A tryptophan stands out among the leucines of the target's C-terminal helix, offering a broad aromatic surface to a partner. The target is the ferredoxin subunit of 3-phenylpropionate/trans-cinnamate dioxygenase from Sphingobacteriaceae, and the binder is a helical miniprotein of 89 residues.

Target sequence: MQKKTQTRLFHFLIFMHMKWHKIPSAALTSSAAIQLLRIDGKAFCLVNDHGEWYATSAKCPHAGANLGEGWCEQGQLVCPYHRHHFDLSIGKGAPGQYNAVRVYPLEWRDNELYIQLPQSLWQKCLSLLK

Starting binder: MSREEEIYIAQQEILYHILKEAKKINGDGKYLDEEKLSPKIKAGVDFLRKLIDKYGIEKITDEFDNGIGELDPLNDEVVDFYDKIYLNQ

The predicted pose of the binder on its target:
């Protein structure tokens, strides 16, 4: 039988740590295809691929490269180190990679773009263990 | 559910219980009474302390907030702990 109750509780806790943040307006006027941004301690890549906006986690899951130093190819984010490819819509790695990046929700509110990011609680948590 | 997602959820479980129990004991969350933690959560706490001792709190904070590369030796330690100790107890 499914163990949905405990998994759903912990998914609920994950969602309780998500917050919406406004992306700085200057980022929306940039000509760069990929921008590495940091909001509230959380790093992410803001991507504009032919007029469509996406947001992903900042580190390549393979070797930890800065994905902001990569590029876009046909709806995919390409890591600069070993050229791993990730789908911009869902973050899934290309066939044979068996990895993924996290994709963050974006929402337009009038002429402003908002991103939903996890709250960074590790600093507080780990300080209790020191 | 993928193994990576299971590990992520397990980390959130440990984080949640640490913060919750710290708030109960000292009001502003500055002290953790480890006797109040279940054995499973305490194993997670012991592991986190070992990582802090080995790598420093600043590195562990950054890697847990922003992701650990698959080839980083830290990733091997994290995966080994969760696979062999936490998720299969």
């Amino acid at each position: 039988m499914q163990k949905k109750t405990q998994t759903r509780l912990f998914h609920f806790l994950i969602f309780m740590h998500m917050k919406w943040h406004k992306i700085p307006s200057a980022a929306l006027t940039s000509s760069a295809a990929i921008q590495l941004l940091r909001i509230d301690g959380k790093a992410f890549c803001l991507v504009n691929d032919h007029g469509e906006w996406y947001a992903t986690s900042a580190k390549c899951p393979h070797a930890g490269a800065n994905l902001g130093e990569g590029w876009c190819e046909q709806g995919q984010l390409v890591c600069p180190y070993h050229r791993h490819h990730f789908d911009l819509s869902i973050g899934k790695g290309a066939p044979g990679q068996y990895n993924a990046v996290r994709v963050y929700p974006l929402e337009w509110r009038d002429n402003e773009l908002y991103i939903q990011l996890p709250q960074s609680l590790w600093q507080k948590c780990l300080s209790l263990l020191k | 559910m993928s193994r990576e997602e299971e590990i992520y959820i397990a980390q959130q479980e440990i984080l949640y219980h640490i913060l919750k129990e710290a708030k109960k004991i000292n009001g502003d969350g500055k002290y953790l009474d480890e006797e109040k933690l279940s054995p499973k959560i305490k194993a997670g706490v012991d592991f986190l302390r070992k990582l802090i001792d080995k790598y420093g709190i600043e590195k562990i904070t950054d890697e847990f907030d922003n992701g650990i590369g698959e080839l980083d030796p830290l990733n091997d330690e994290v995966v080994d702990f969760y696979d062999k100790i936490y998720l299969n107890q």

That tryptophan is the target's Trp122. All structures and changes in binding described here come from a model, and none is measured. Each step edits the template, meaning the best design so far, and is compared with it.

## Step 1: Position 64

The first edit is phenylalanine 64 to isoleucine, in the binder's third helix, where the ring rests against target Trp122. The result is a predicted loss. The model cannot place this variant reliably, perhaps because a smaller, branched side chain covers the tryptophan poorly.

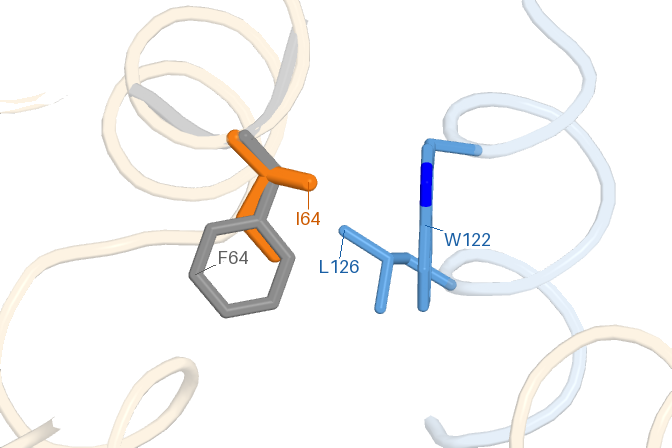
Phenylalanine 64 to isoleucine near target Trp122 and Leu126, with the old side chain gray, the new one orange and target residues blue. Dashes in these pictures mark polar contacts in a single prediction; only those that persist from model to model count as bonds in the text.

## Step 2: Position 66

Asparagine 66 to lysine alters a loop residue that grazes target Lys42 and Ala43. Predicted binding stays level. The lysine only brushes Lys42, and although the binder shifts and its first helix finds new contacts, these bring no net benefit.

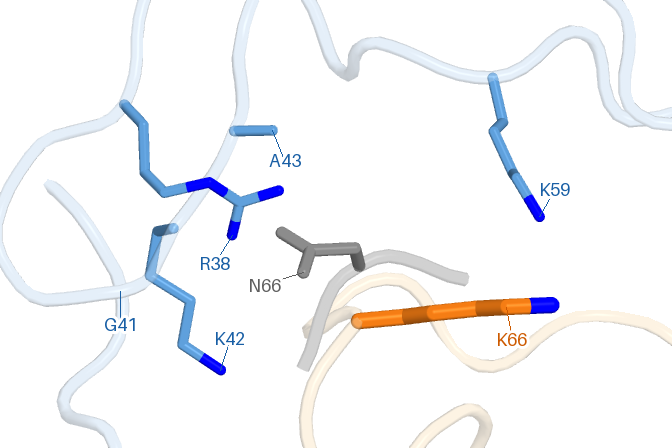
Asparagine 66 to lysine near target Lys42, Ala43 and Lys59.

## Step 3: Position 65

Next comes aspartate 65 to proline. This third-helix aspartate hydrogen-bonds to target Ser120, lies against Trp122 and bonds through its backbone to Lys42. The variant is less likely to bind, by the model. Its placement is uncertain; proline probably sacrifices the serine bond and strains the helix.

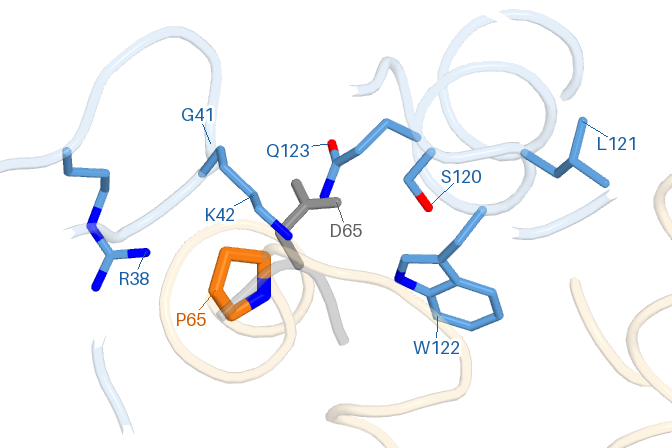
Aspartate 65 to proline near target Lys42, Ser120 and Trp122.

## Step 4: Position 64

Phenylalanine 64 to glutamate puts a charge in place of the ring on target Trp122. A predicted loss follows, and no dependable complex emerges. Since the nonpolar isoleucine also falls short, this position seems to need aromatic size and shape as well as hydrophobicity.

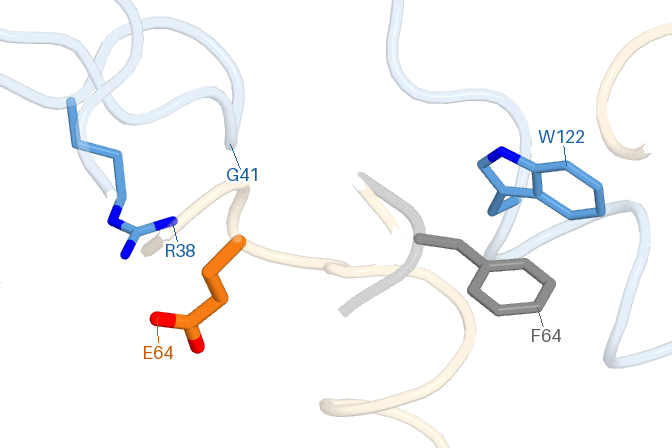
Phenylalanine 64 to glutamate, overlaid on the template's pose, near target Arg38, Gly41 and Trp122.

## Step 5: Position 57

Isoleucine 57 to valine trims a third-helix residue touching target Leu126. This is a predicted gain, and the variant becomes the template. Valine keeps the contact while the binder shifts, bringing its Tyr16 against target His17 and its Asp62 closer to target Lys59. The smaller side chain may let the helices settle better.

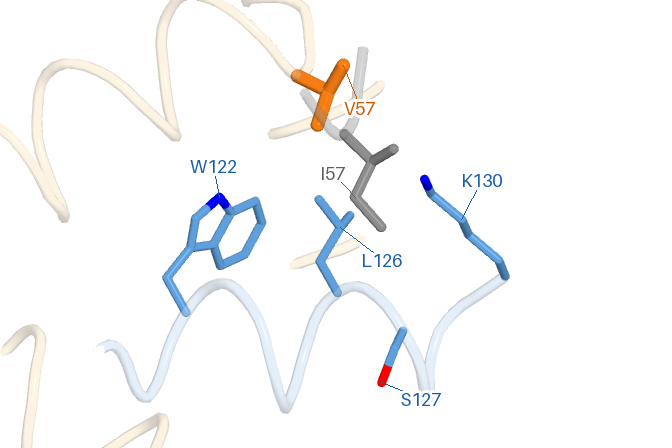
Isoleucine 57 to valine near target Trp122 and Leu126.

## Step 6: Positions 15 and 82

Two edits come together: leucine 15 to glycine and tyrosine 82 to tryptophan. The first-helix leucine nestles against target Leu121, Trp122 and Cys125, while the fourth-helix tyrosine has no lasting target contact. The predicted loss is large, with no reliable placement. Removing the leucine's packing is the likelier cause, but the pairing prevents a firm assignment.

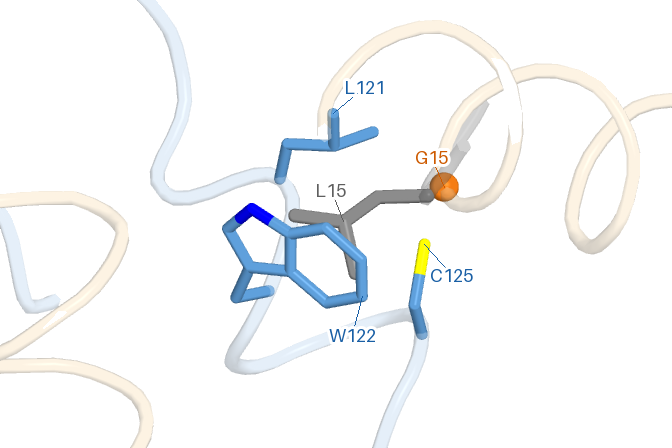
Leucine 15 to glycine near target Leu121, Trp122 and Cys125.

## Step 7: Position 87

Leucine 87 to alanine shortens a fourth-helix residue lying against target Lys3. The model sees little difference. Alanine makes no persistent contact, which suggests that the leucine's touch contributes little.

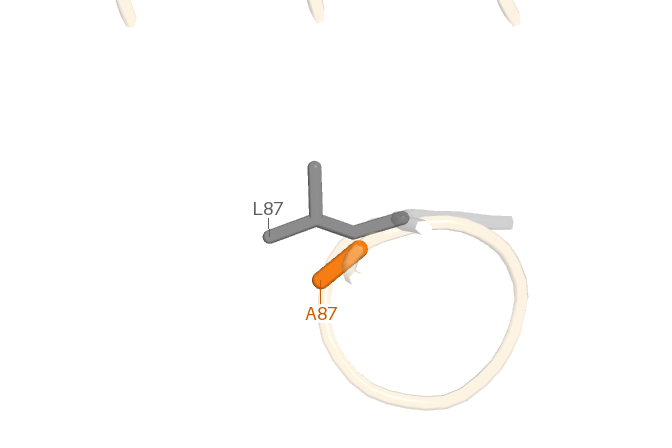
Leucine 87 to alanine, with the old binder overlaid on the new pose and no target residue close enough to draw.

## Step 8: Position 63

Glutamate 63 to alanine removes a third-helix salt bridge to target Lys59. The prediction is essentially unchanged. Alanine does not engage the target, but the neighboring binder Asp62 also pairs with Lys59 and may make the glutamate redundant.

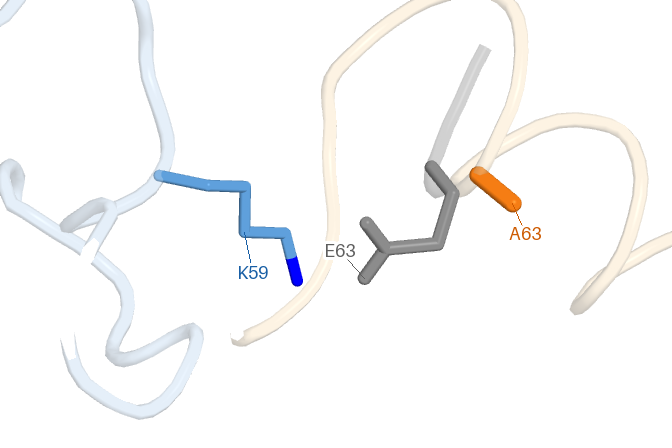
Glutamate 63 to alanine near target Lys59.

## Step 9: Position 48

In the second helix, leucine 48 to glycine deletes a side chain meeting target Trp122 and Leu129. The binder is far less likely to bind, by the model, and its position becomes uncertain. Glycine presumably leaves a hydrophobic cavity, and its flexibility may also loosen the helix.

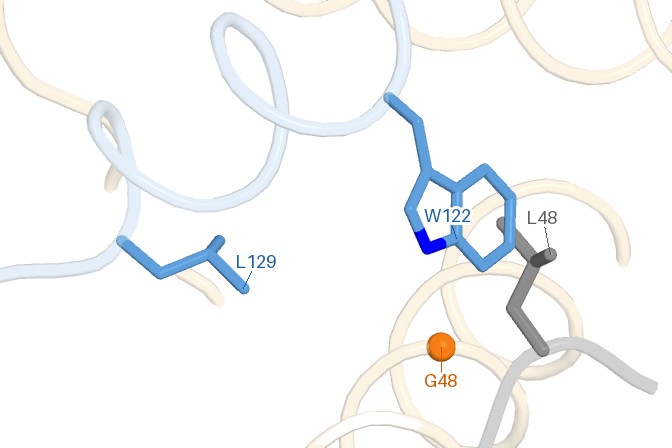
Leucine 48 to glycine near target Trp122 and Leu129.

## Step 10: Positions 16 and 62

Tyrosine 16 to arginine accompanies aspartate 62 to glutamine. The tyrosine rests on target His17, and the aspartate forms a salt bridge with target Lys59. Together the edits give a predicted loss. Arginine merely skims target Leu13 and Leu121, glutamine hardly reaches Lys59, and binder Leu48 slips off Trp122. Lost packing, lost charge pairing or both could be responsible.

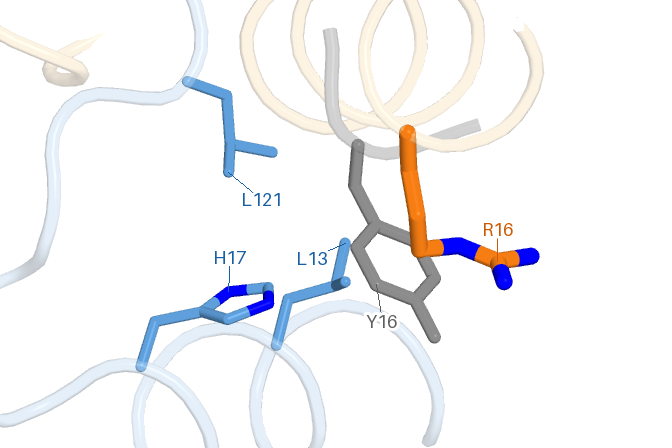
Tyrosine 16 to arginine near target Leu13, His17 and Leu121.

## Step 11: Position 19

Leucine 19 to glycine affects a first-helix residue set against target Leu121, Lys124 and Cys125. A large predicted loss results. The model finds no convincing arrangement, probably because glycine supplies neither the leucine's nonpolar surface nor its support for a helix.

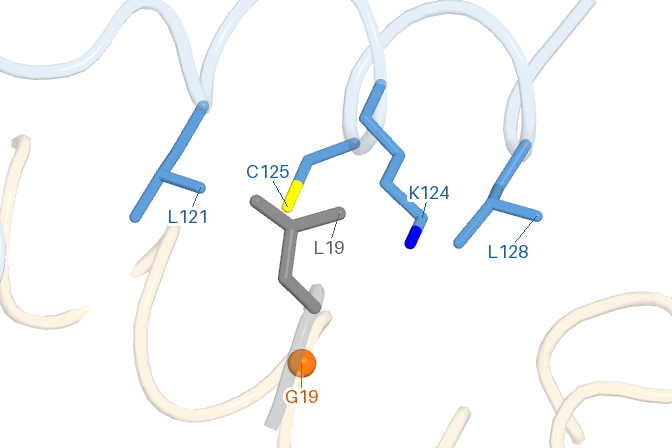
Leucine 19 to glycine near target Leu121, Lys124, Cys125 and Leu128.

## Step 12: Position 31

Tyrosine 31 to glutamate changes a loop residue in glancing contact with target Leu128. There is neither a predicted gain nor a loss. Glutamate is just as peripheral, which likely explains why such different chemistry is tolerated.

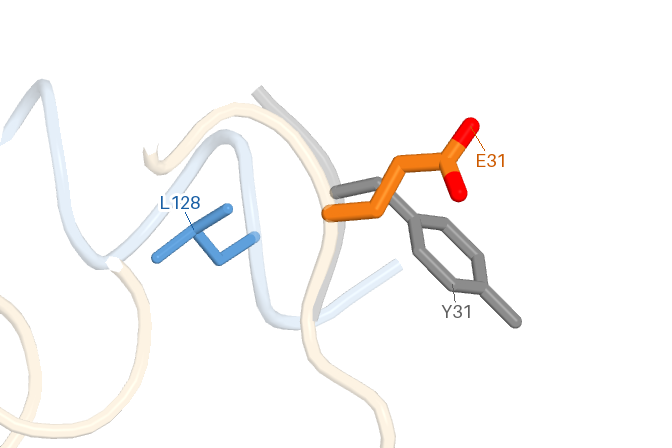
Tyrosine 31 to glutamate near target Leu128.

## Step 13: Position 69

Glycine 69 to asparagine adds a side chain where a binder loop passes lightly over target Lys59, Cys60 and Pro61. The variant is more likely to bind, by the model, and becomes the template. Asparagine hydrogen-bonds to the backbone of target Ala63 and lies against Ala63 and Gly64, while binder Leu71 also reaches Ala63. A small amide seems well suited to this exposed backbone.

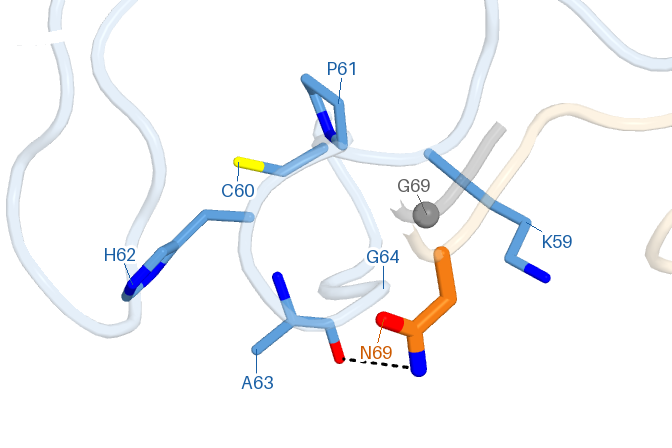
Asparagine replacing glycine 69 near target Lys59, Pro61, Ala63 and Gly64.

## Step 14: Position 15

Leucine 15 to tryptophan enlarges the residue facing target Leu121, Trp122 and Cys125. The outcome is a predicted loss. The new ring keeps those partners, but binder Asp65 loses its packing on Trp122, suggesting that the extra bulk disturbs the fit nearby.

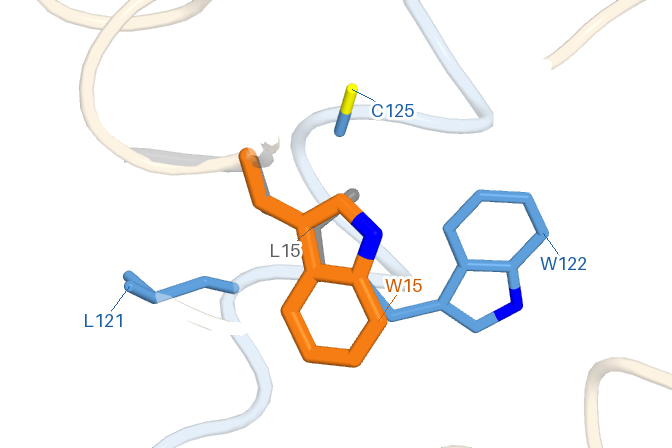
Leucine 15 to tryptophan near target Leu121, Trp122 and Cys125.

## Step 15: Positions 6 and 87

Glutamate 6 to leucine is paired with leucine 87 to phenylalanine. The first-helix glutamate has no regular target partner, and Leu87 now only grazes target Arg8. Predicted binding holds steady. The new leucine stays clear of the target, and phenylalanine meets target Gln2, while binder Asp65 loses contacts with target Trp122 and Gln123. Added hydrophobicity at these margins appears to offer little.

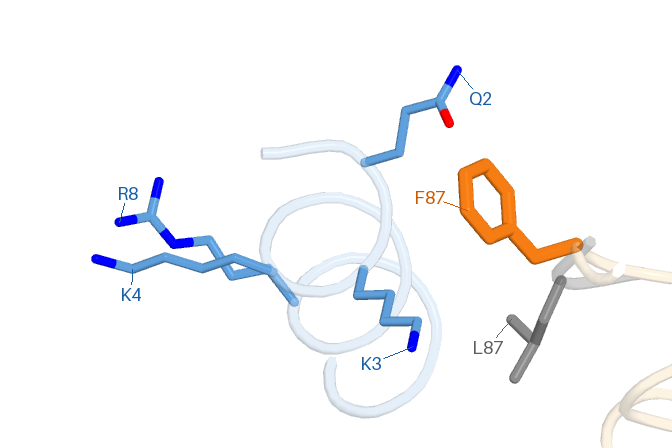
Leucine 87 to phenylalanine near target Gln2, Lys3 and Arg8.

## Step 16: Position 71

Leucine 71 to tryptophan replaces a loop residue resting on target His62 and Ala63. The variant is about as likely to bind, by the model. Tryptophan lies against His62 and hydrogen-bonds to its backbone but gives up Ala63, plausibly an even trade.

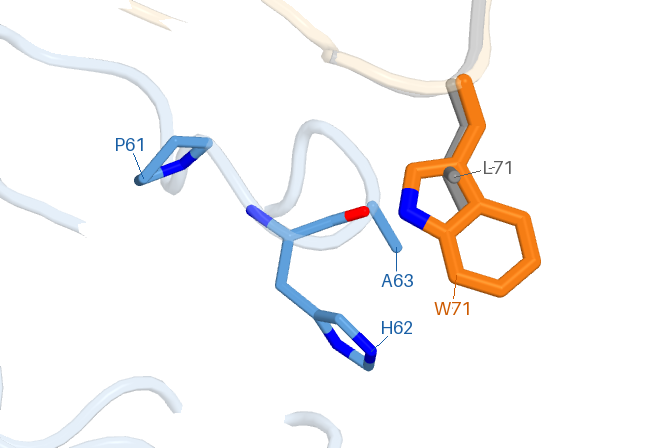
Leucine 71 to tryptophan near target Pro61, His62 and Ala63.

## Step 17: Positions 66 and 71

Asparagine 66 to glutamate comes with leucine 71 to lysine. In this template the asparagine hydrogen-bonds to target Arg38 and the Ala43 backbone, and the leucine touches target His62 and Ala63. The pair brings a predicted gain and is carried forward.

The binder shifts, so that Glu66 hydrogen-bonds to the backbone of target Ala58 and Lys59, and Lys71 lies on target Tyr98. Binder Ile68 and Glu70 form backbone-to-backbone bonds with target Ala100 and Tyr98, respectively, while salt bridges from binder Glu4 and Glu63 disappear. The loop's new seating may explain the gain, though neither edit can be credited alone.

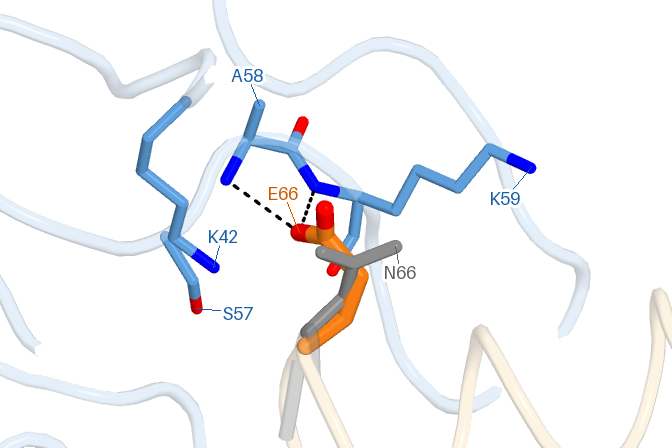
Asparagine 66 to glutamate, with the old binder overlaid on the new pose, near target Lys42, Ala58 and Lys59.

## The resulting design

The best design is that of step 17, carrying isoleucine 57 to valine, glycine 69 to asparagine, asparagine 66 to glutamate and leucine 71 to lysine. It shows a large predicted gain over the start, and the model is confident of its interface.

Best binder: MSREEEIYIAQQEILYHILKEAKKINGDGKYLDEEKLSPKIKAGVDFLRKLIDKYGVEKITDEFDEGINEKDPLNDEVVDFYDKIYLNQ

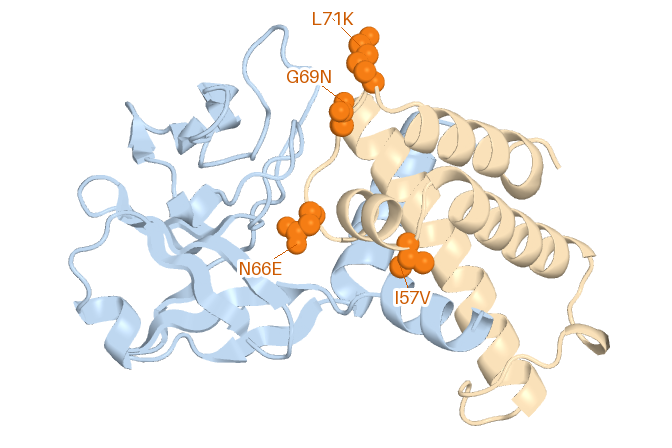
The whole final complex, with the target pale blue, the binder pale orange and side chains that differ from the start as orange spheres.

## What this target wants

The predictions favor a close hydrophobic fit around target Trp122 and its helix, with leucines at binder positions 15, 19 and 48, an aromatic ring at 64 and the compact valine at 57. At the border, they favor keeping binder Asp65 for its hydrogen bonds, and keeping Tyr16 and Asp62, which are tested only together.

In the binder's loop, the model prefers polar residues: Asn69, and Glu66 together with Lys71. Their contacts depend on the pose, as Asn69 no longer shows its earlier bond in the best design. Binder positions 31, 63 and 87 appear tolerant.

The predictions argue against glycine in the helical contact patch, tryptophan at 15, isoleucine or glutamate at 64, and proline at 65.